Single substitutions in a minibinder against thiamine-phosphate pyrophosphorylase

The target is thiamine-phosphate pyrophosphorylase from Hyphomicrobiales.

Target sequence: MNQKTDADQMSPRPTEDEALPPQIFLIAPSYGDETKDVEALETALSVAPVAAVLITASPSESETEARARRLVPVIQAAGAAALLENFTRAAGHVGADGVHIANGHQNLVMAAENFRPQRIVGAGKLKTRDIAMLAGELDVDYLFFGEPDGDSHDEPHPKALALAEWWASMMEVPAVIMAGASLETLPEAVATGAEFVALRRAVWEAPEGPAEAMRRVSDIVMQRPVAA

Starting binder sequence: DRAREAVREIEERVRRYRPFLDELRRFPDDLRRAESADEVRELTRGRLSFGDGRFRFRFPPRAGSFEEQLERFLRAMEELEEYFAERIR

Backbone model:
């Protein structure tokens, strides 16, 4: 008798409704050198499954489109969804899988009407319960709590944690929680119950490099169940 | 004028959410009688949705006992009830 199956009585036994680990959502690297950005992204995507990569907006739509044209194929080749911030026309031109709208509710309404259900529409810049509820009234694929460039501290933003936990505890529309700048605090983001954890500096600025950072991310999110 | 605009926004929310608020206030008593996650999910399916179906509830699987999971769910719903109650007043 292989004791591994019997010894699992001390581990929570999976059921059809057992907790699923959060999926990884990355904010695309921005080192100021597109070759380095591509190389780092390729490295990170080769280490662990990534559900989506968000390409944040540059100051102009043309710069954003040019950057997305470089990154979208890399993201899609790895099996991840390529998402572009705000510039819906540029997203269409480069064949992105969806858009992340953080530039106002009316723009979110229009994107949901024009891109769904064929492409992903996510809602960002959700700083209050009121704004989150307004976004949730729309046909959107996710709500993003925190700011993609807001990981200025080691810890995740406390208000983003609270909003994500509130939403994820009861609502069917998935939550994405923006992690802090340190992998040591990633368990705090995981503990919200958000279906996705989003990372930027904790991966791209990790002293050990993006490959090892992603192994640590994978280990942290895969610790079952996502209790804390 | 801004006062008139604010009143209209509140009135529109009241019209959309008031039937849901009444349901949200009764529903926790039914949930407290549930004995498993499957029962909670069955009780929430199709009953707790609003905003033309855009807000659908999910009893998420989480670590911990069923009782701990249910308490987290009920607390989130209580916070949602308070959110609506404050804005409908």

None of these binders has been made or assayed, and all structures and effects on binding are computed predictions.

The first design carries Arg56Leu in a binder loop, where the arginine lies against target Glu172, forming a salt bridge and a hydrogen bond between their backbones. The substitution is predicted to be very harmful, so the starting binder remains the incumbent, the best design so far. Leucine keeps the backbone bond and the packing but loses the salt bridge, and apparently offers nothing to compensate.

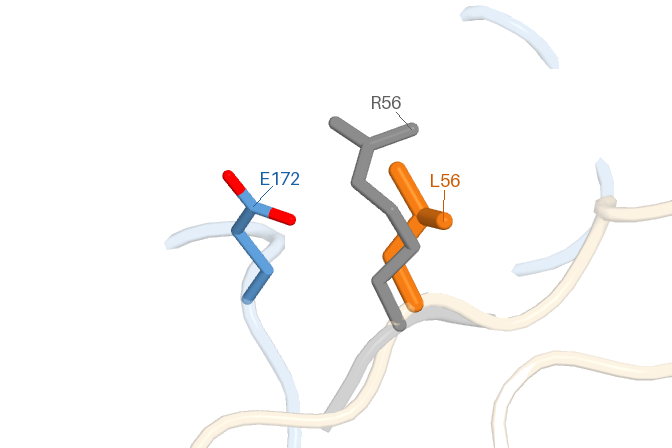
Arg56Leu beside target Glu172, with the old side chain in gray, the new one in orange and the target in blue. Dashes in these pictures mark polar contacts in a single prediction; the text goes by what most predictions agree on, which may be fewer bonds.

In the same loop, Arg58Thr replaces an arginine that pairs with target Glu195, rests on Glu172 and bonds backbone to backbone with Met170. The predicted effect is severely harmful. Threonine bonds to the backbone of target Ser169 instead, the binder shifts, and binder Phe55 loses target Gly136, Glu137 and Trp167. The long, charged side chain probably helps hold the loop in register.

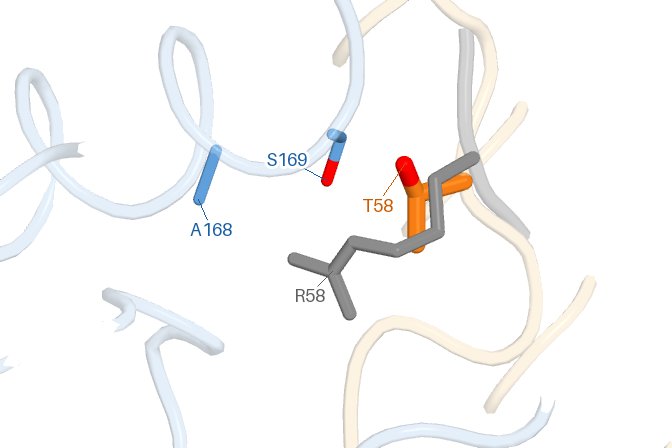
Arg58Thr near target Ala168 and Ser169, with the old binder superimposed on the new pose.

Arg41Tyr, in the binder's second helix, exchanges the salt-bridge partner of target Asp17 for an aromatic residue. This is predicted to do great harm. Tyrosine finds no lasting contact, and the binder moves, its Pro60 leaving target Ser169 and its Arg62 trading target Thr192 for Leu20 and Gly193. The charge pair may tether the binder to the target's acidic N-terminal segment.

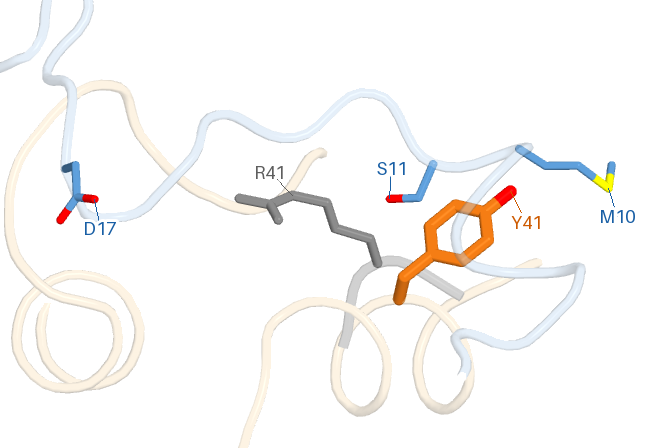
Arg41Tyr with target Met10, Ser11 and Asp17.

Pro28Ile alters a position in the binder's first helix that has no persistent contact with the target. The substitution is predicted to be helpful, and this design becomes the incumbent. Isoleucine does not engage the target either, so contacts do not explain the gain. Proline lacks the amide hydrogen used in helical hydrogen bonding, and replacing it may stabilize the binder's fold.

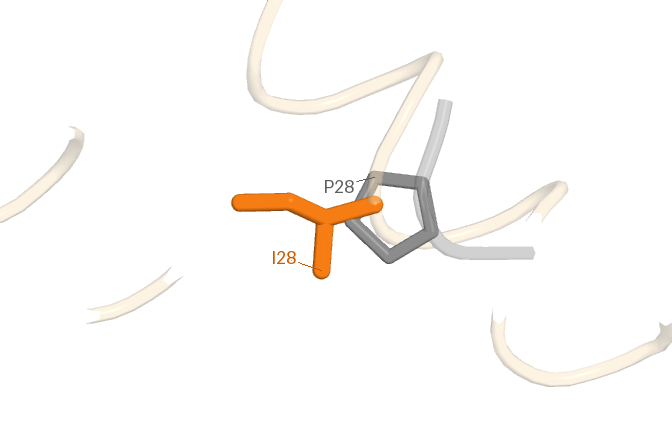
Pro28Ile, with no target residue near enough to be shown.

With Ile28 retained, Arg54Asn shortens a binder loop residue that leans on target Glu137. The change is predicted to be harmless, but brings no gain and is not kept. Asparagine bonds to the backbone of target Glu137 and touches that residue, Leu138 and Asp139, while binder Phe50, Phe57 and Arg58 also add contacts. A more extensive interface is not necessarily a better one.

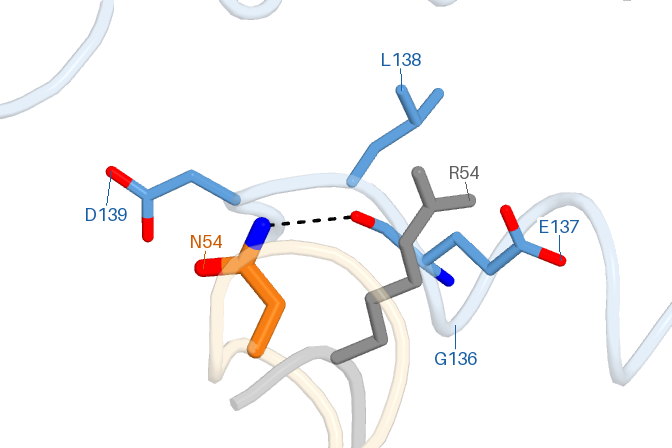
Arg54Asn alongside target Gly136, Glu137, Leu138 and Asp139.

Phe57Glu puts a carboxylate in place of a binder loop ring that sits against target Met171. It is predicted to be highly harmful. The complex cannot be modelled reliably, so no new contacts can be assigned. A likely cause is the cost of placing a charge against nonpolar methionine, close to the acidic target Glu172.

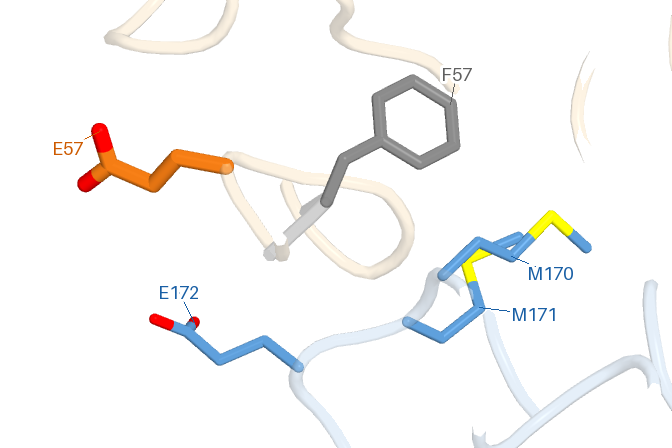
Phe57Glu superimposed on the earlier design's pose, with target Met170, Met171 and Glu172.

In the binder's third helix, Glu79Gly removes a side chain that lies on target Trp166. The prediction is a strongly harmful effect. Glycine only grazes target Arg129, and the binder repositions, bringing its Tyr17 and Phe50 to target Asp130 but breaking the bridge from its Arg41 to target Asp17. Both the uncovered tryptophan and glycine's tendency to loosen helices could contribute.

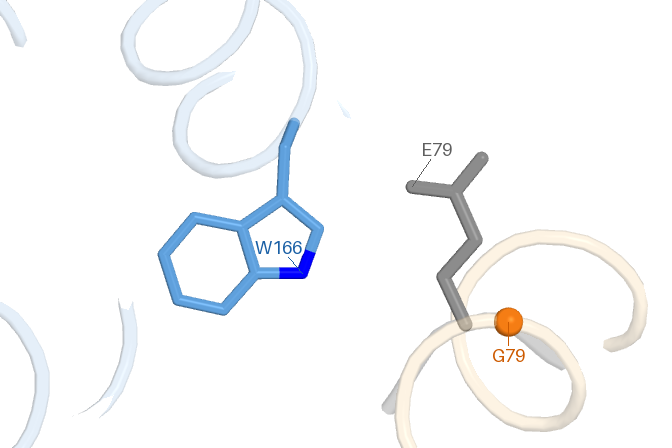
Glu79Gly next to target Trp166.

Arg56Pro introduces a rigid ring where the binder arginine meets target Glu172 through charge, packing and a backbone bond. The substitution is predicted to be very harmful. Proline preserves the backbone bond and touches target Glu172 and Val173, but the salt bridge is gone and binder Arg54 leaves target Glu137. As with leucine, a compact aliphatic group seems a poor replacement, and proline may also constrain the loop.

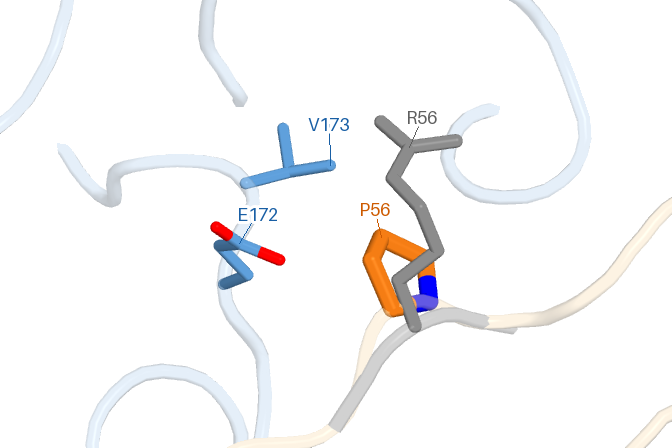
Arg56Pro with target Glu172 and Val173.

Near the end of the binder's third helix, Arg87Ile replaces an arginine that pairs with target Asp130. The predicted effect is neutral, and the incumbent stands. Isoleucine has no stable partner, and the binder settles differently, with its Tyr17 and Phe50 reaching target Asp130 and its Arg41 parting from target Asp17. The new contacts may offset the lost ones.

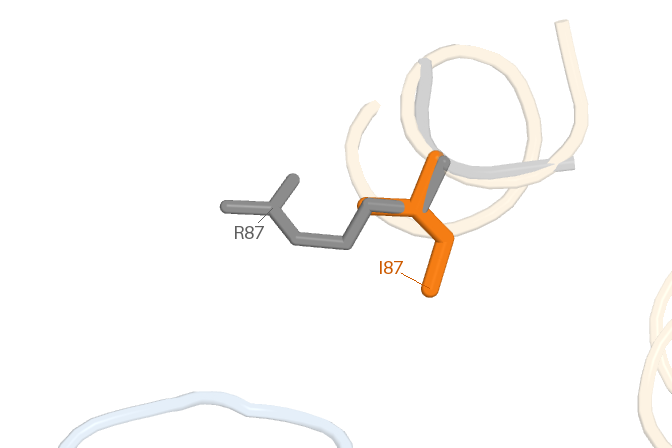
Arg87Ile with the old binder superimposed on the new pose and no target residue close enough to draw.

Glu79Arg reverses the charge of the binder residue resting on target Trp166. This substitution is predicted to be harmful, though less so than glycine. Arginine still covers the tryptophan but brings its positive charge close to target Arg129. The retained packing plausibly limits the damage, while repulsion would account for the loss.

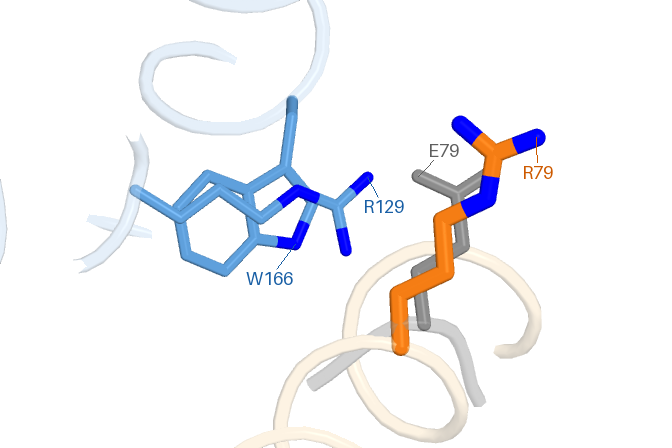
Glu79Arg with target Arg129 and Trp166.

One helical turn along, Tyr83Asn replaces a binder ring that contacts target Arg129, Asp130 and Met133 and hydrogen-bonds to the aspartate. A harmful effect is predicted. Asparagine keeps a hydrogen bond to target Asp130 but none of the packing, and binder Arg62 loses its bond to target Ser169. The tyrosine's value thus seems to depend on its broad ring.

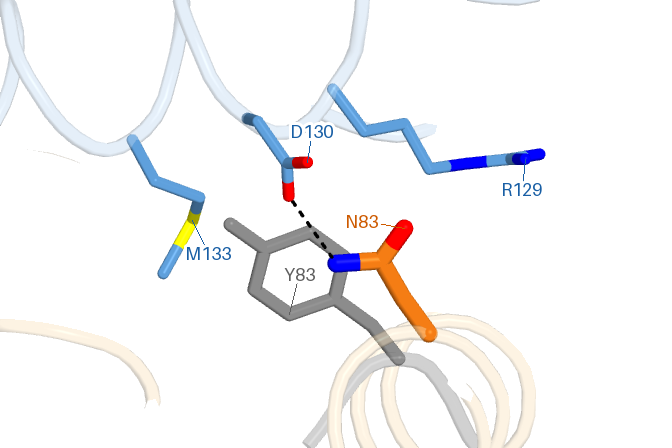
Tyr83Asn facing target Arg129, Asp130 and Met133.

Arg56Phe places an aromatic ring at the binder position that forms a salt bridge and backbone bond with target Glu172. It is predicted to be harmless, and the incumbent is unchanged. Phenylalanine keeps the backbone bond and packing, while binder Phe57 gains target Met170 and binder Arg72 bonds to the backbone of target Ala191. The salt bridge therefore appears dispensable. Arginine and phenylalanine share a large, flat group that leucine and proline lack, which may be what matters.

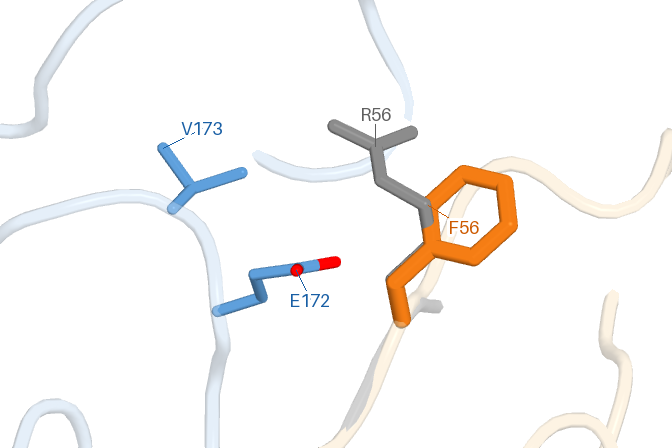
Arg56Phe beside target Glu172 and Val173.

Arg72Val, in the binder's third helix, changes the salt-bridge partner of target Glu165. The change is predicted to be harmful. Valine merely brushes target Ser169, and as the binder shifts, its Phe50, Phe57 and Arg58 gain contacts while its Arg54, Pro60 and Pro61 lose some. The missing charge pair is a probable cause, perhaps compounded by valine's modest helix propensity.

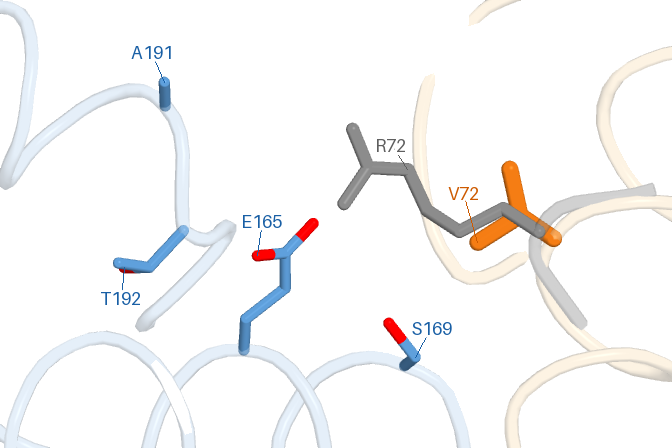
Arg72Val among target Glu165, Ser169, Ala191 and Thr192.

Arg62Glu reverses the charge of a binder loop residue that hydrogen-bonds to target Ser169. The predicted harm is large. Glutamate gives up that bond and makes only a backbone-to-backbone bond with target Ala19. An acidic side chain is presumably unwelcome near target Glu18 and the surrounding backbone carbonyls, which suit a hydrogen-bond donor such as arginine.

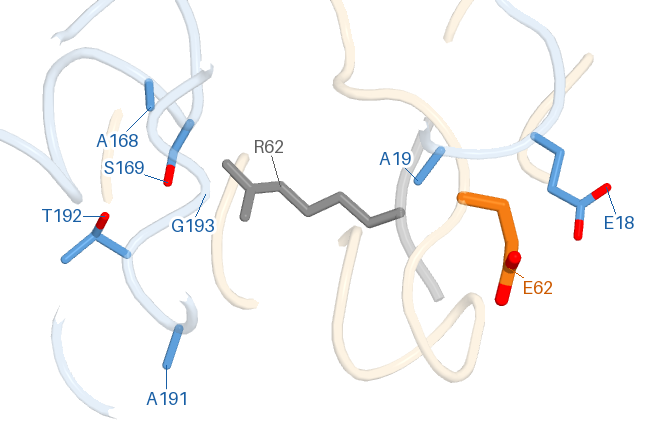
Arg62Glu with nearby target residues including Glu18, Ala19, Ser169 and Thr192.

At the adjacent binder position, Pro61Arg replaces a proline lying against target Glu18 and Ala19. The substitution is predicted to make no appreciable difference and is not carried forward. Arginine instead touches target Glu16 and bonds to its backbone. This target loop may be adaptable enough to accept either side chain.

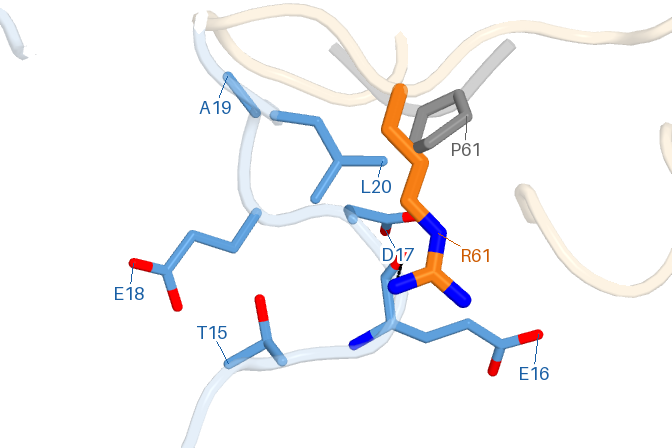
Pro61Arg along the target segment from Thr15 to Leu20.

Arg87Tyr puts a phenol where the binder forms its salt bridge with target Asp130. It is predicted to be harmful. Tyrosine hydrogen-bonds to the aspartate, and binder Tyr83 loses contact with target Arg129. Since isoleucine is tolerated here, loss of charge is not a sufficient explanation. The new ring may disturb binder Tyr83 without the compensating rearrangement seen with isoleucine.

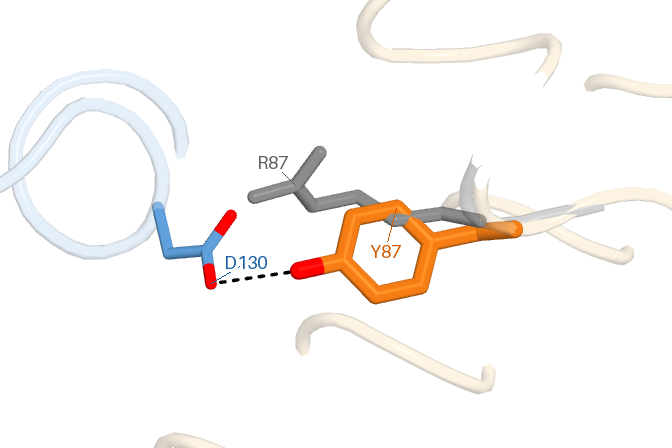
Arg87Tyr opposite target Asp130.

Phe73Gln substitutes a polar amide for a ring in the binder's third helix that presses on target Met170. The predicted result is severely harmful. Glutamine makes only glancing contact with target Ser169 and Met170, and although binder Phe57 reaches that methionine, binder Arg56 loses its salt bridge to target Glu172. The methionine appears to need a large nonpolar partner here.

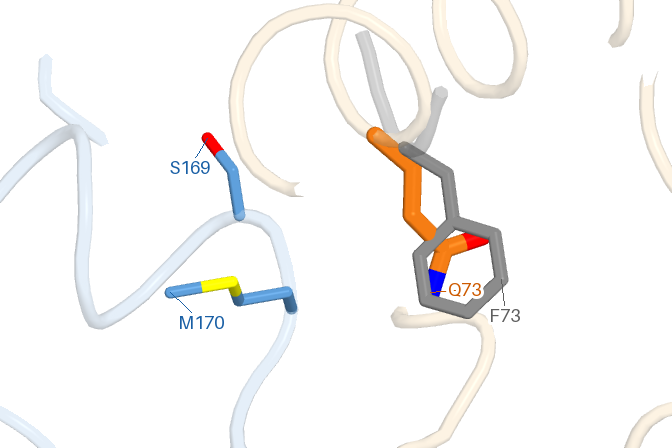
Phe73Gln near target Ser169 and Met170.

Glu79Leu makes the binder side chain on target Trp166 nonpolar. The substitution is predicted to be helpful, and the design becomes the incumbent. Leucine stays on the tryptophan, binder Phe57 gains target Met170, and binder Arg58 bonds to the backbones of target Ala168 and Met171. In exchange, binder Leu80 leaves target Trp166, and binder Tyr83 loses its contact with target Arg129 and its hydrogen bond to Asp130. Leucine probably suits the indole ring better than glutamate does, while avoiding glycine's flexibility and arginine's charge.

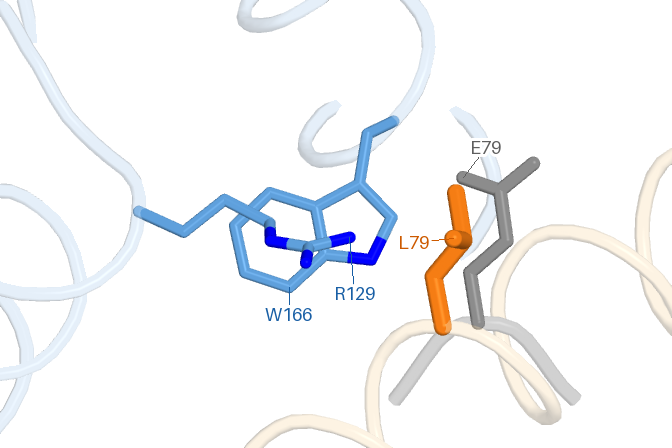
Glu79Leu with target Arg129 and Trp166.

The best design overall combines Pro28Ile and Glu79Leu. It is predicted to be a large improvement on the starting binder, and its interface is modelled with confidence.

Final binder sequence: DRAREAVREIEERVRRYRPFLDELRRFIDDLRRAESADEVRELTRGRLSFGDGRFRFRFPPRAGSFEEQLERFLRAMELLEEYFAERIR

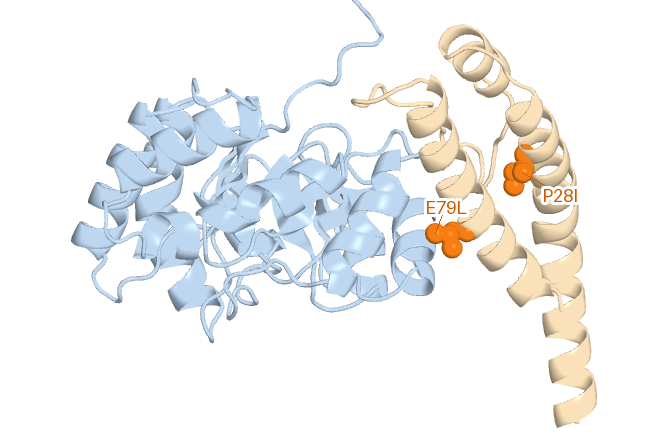
The whole final complex, with the target in pale blue, the binder in pale orange and the substituted side chains Ile28 and Leu79 as orange spheres.

The predictions favor a binder that covers the target's nonpolar patch of Met133, Trp166, Met170 and Met171 with large hydrophobic side chains. On the binder, that means keeping the rings of Phe57, Phe73 and Tyr83, whose smaller polar or charged replacements fare worse, and choosing leucine at position 79 over glutamate, arginine or glycine. Binder Phe55, Leu80 and Phe84 also lie on this patch, although no design varies them.

Around the patch the target is largely acidic, and the predictions favor binder arginines at 41, 58 and 72, facing target Asp17, Glu195 and Glu165 respectively, and at 62 as a hydrogen-bond donor. The binder loop pairs its backbone with target Met170 and Glu172, and its position 56 suits arginine or phenylalanine but not leucine or proline. The binder also tolerates asparagine at 54, arginine at 61 and isoleucine, though not tyrosine, at 87. Away from the interface, isoleucine is preferred to proline at helical position 28. The main things to avoid, on these predictions, are acids at binder positions 57 and 62, a positive charge at 79, and short side chains where a long arginine or a broad ring reaches the target.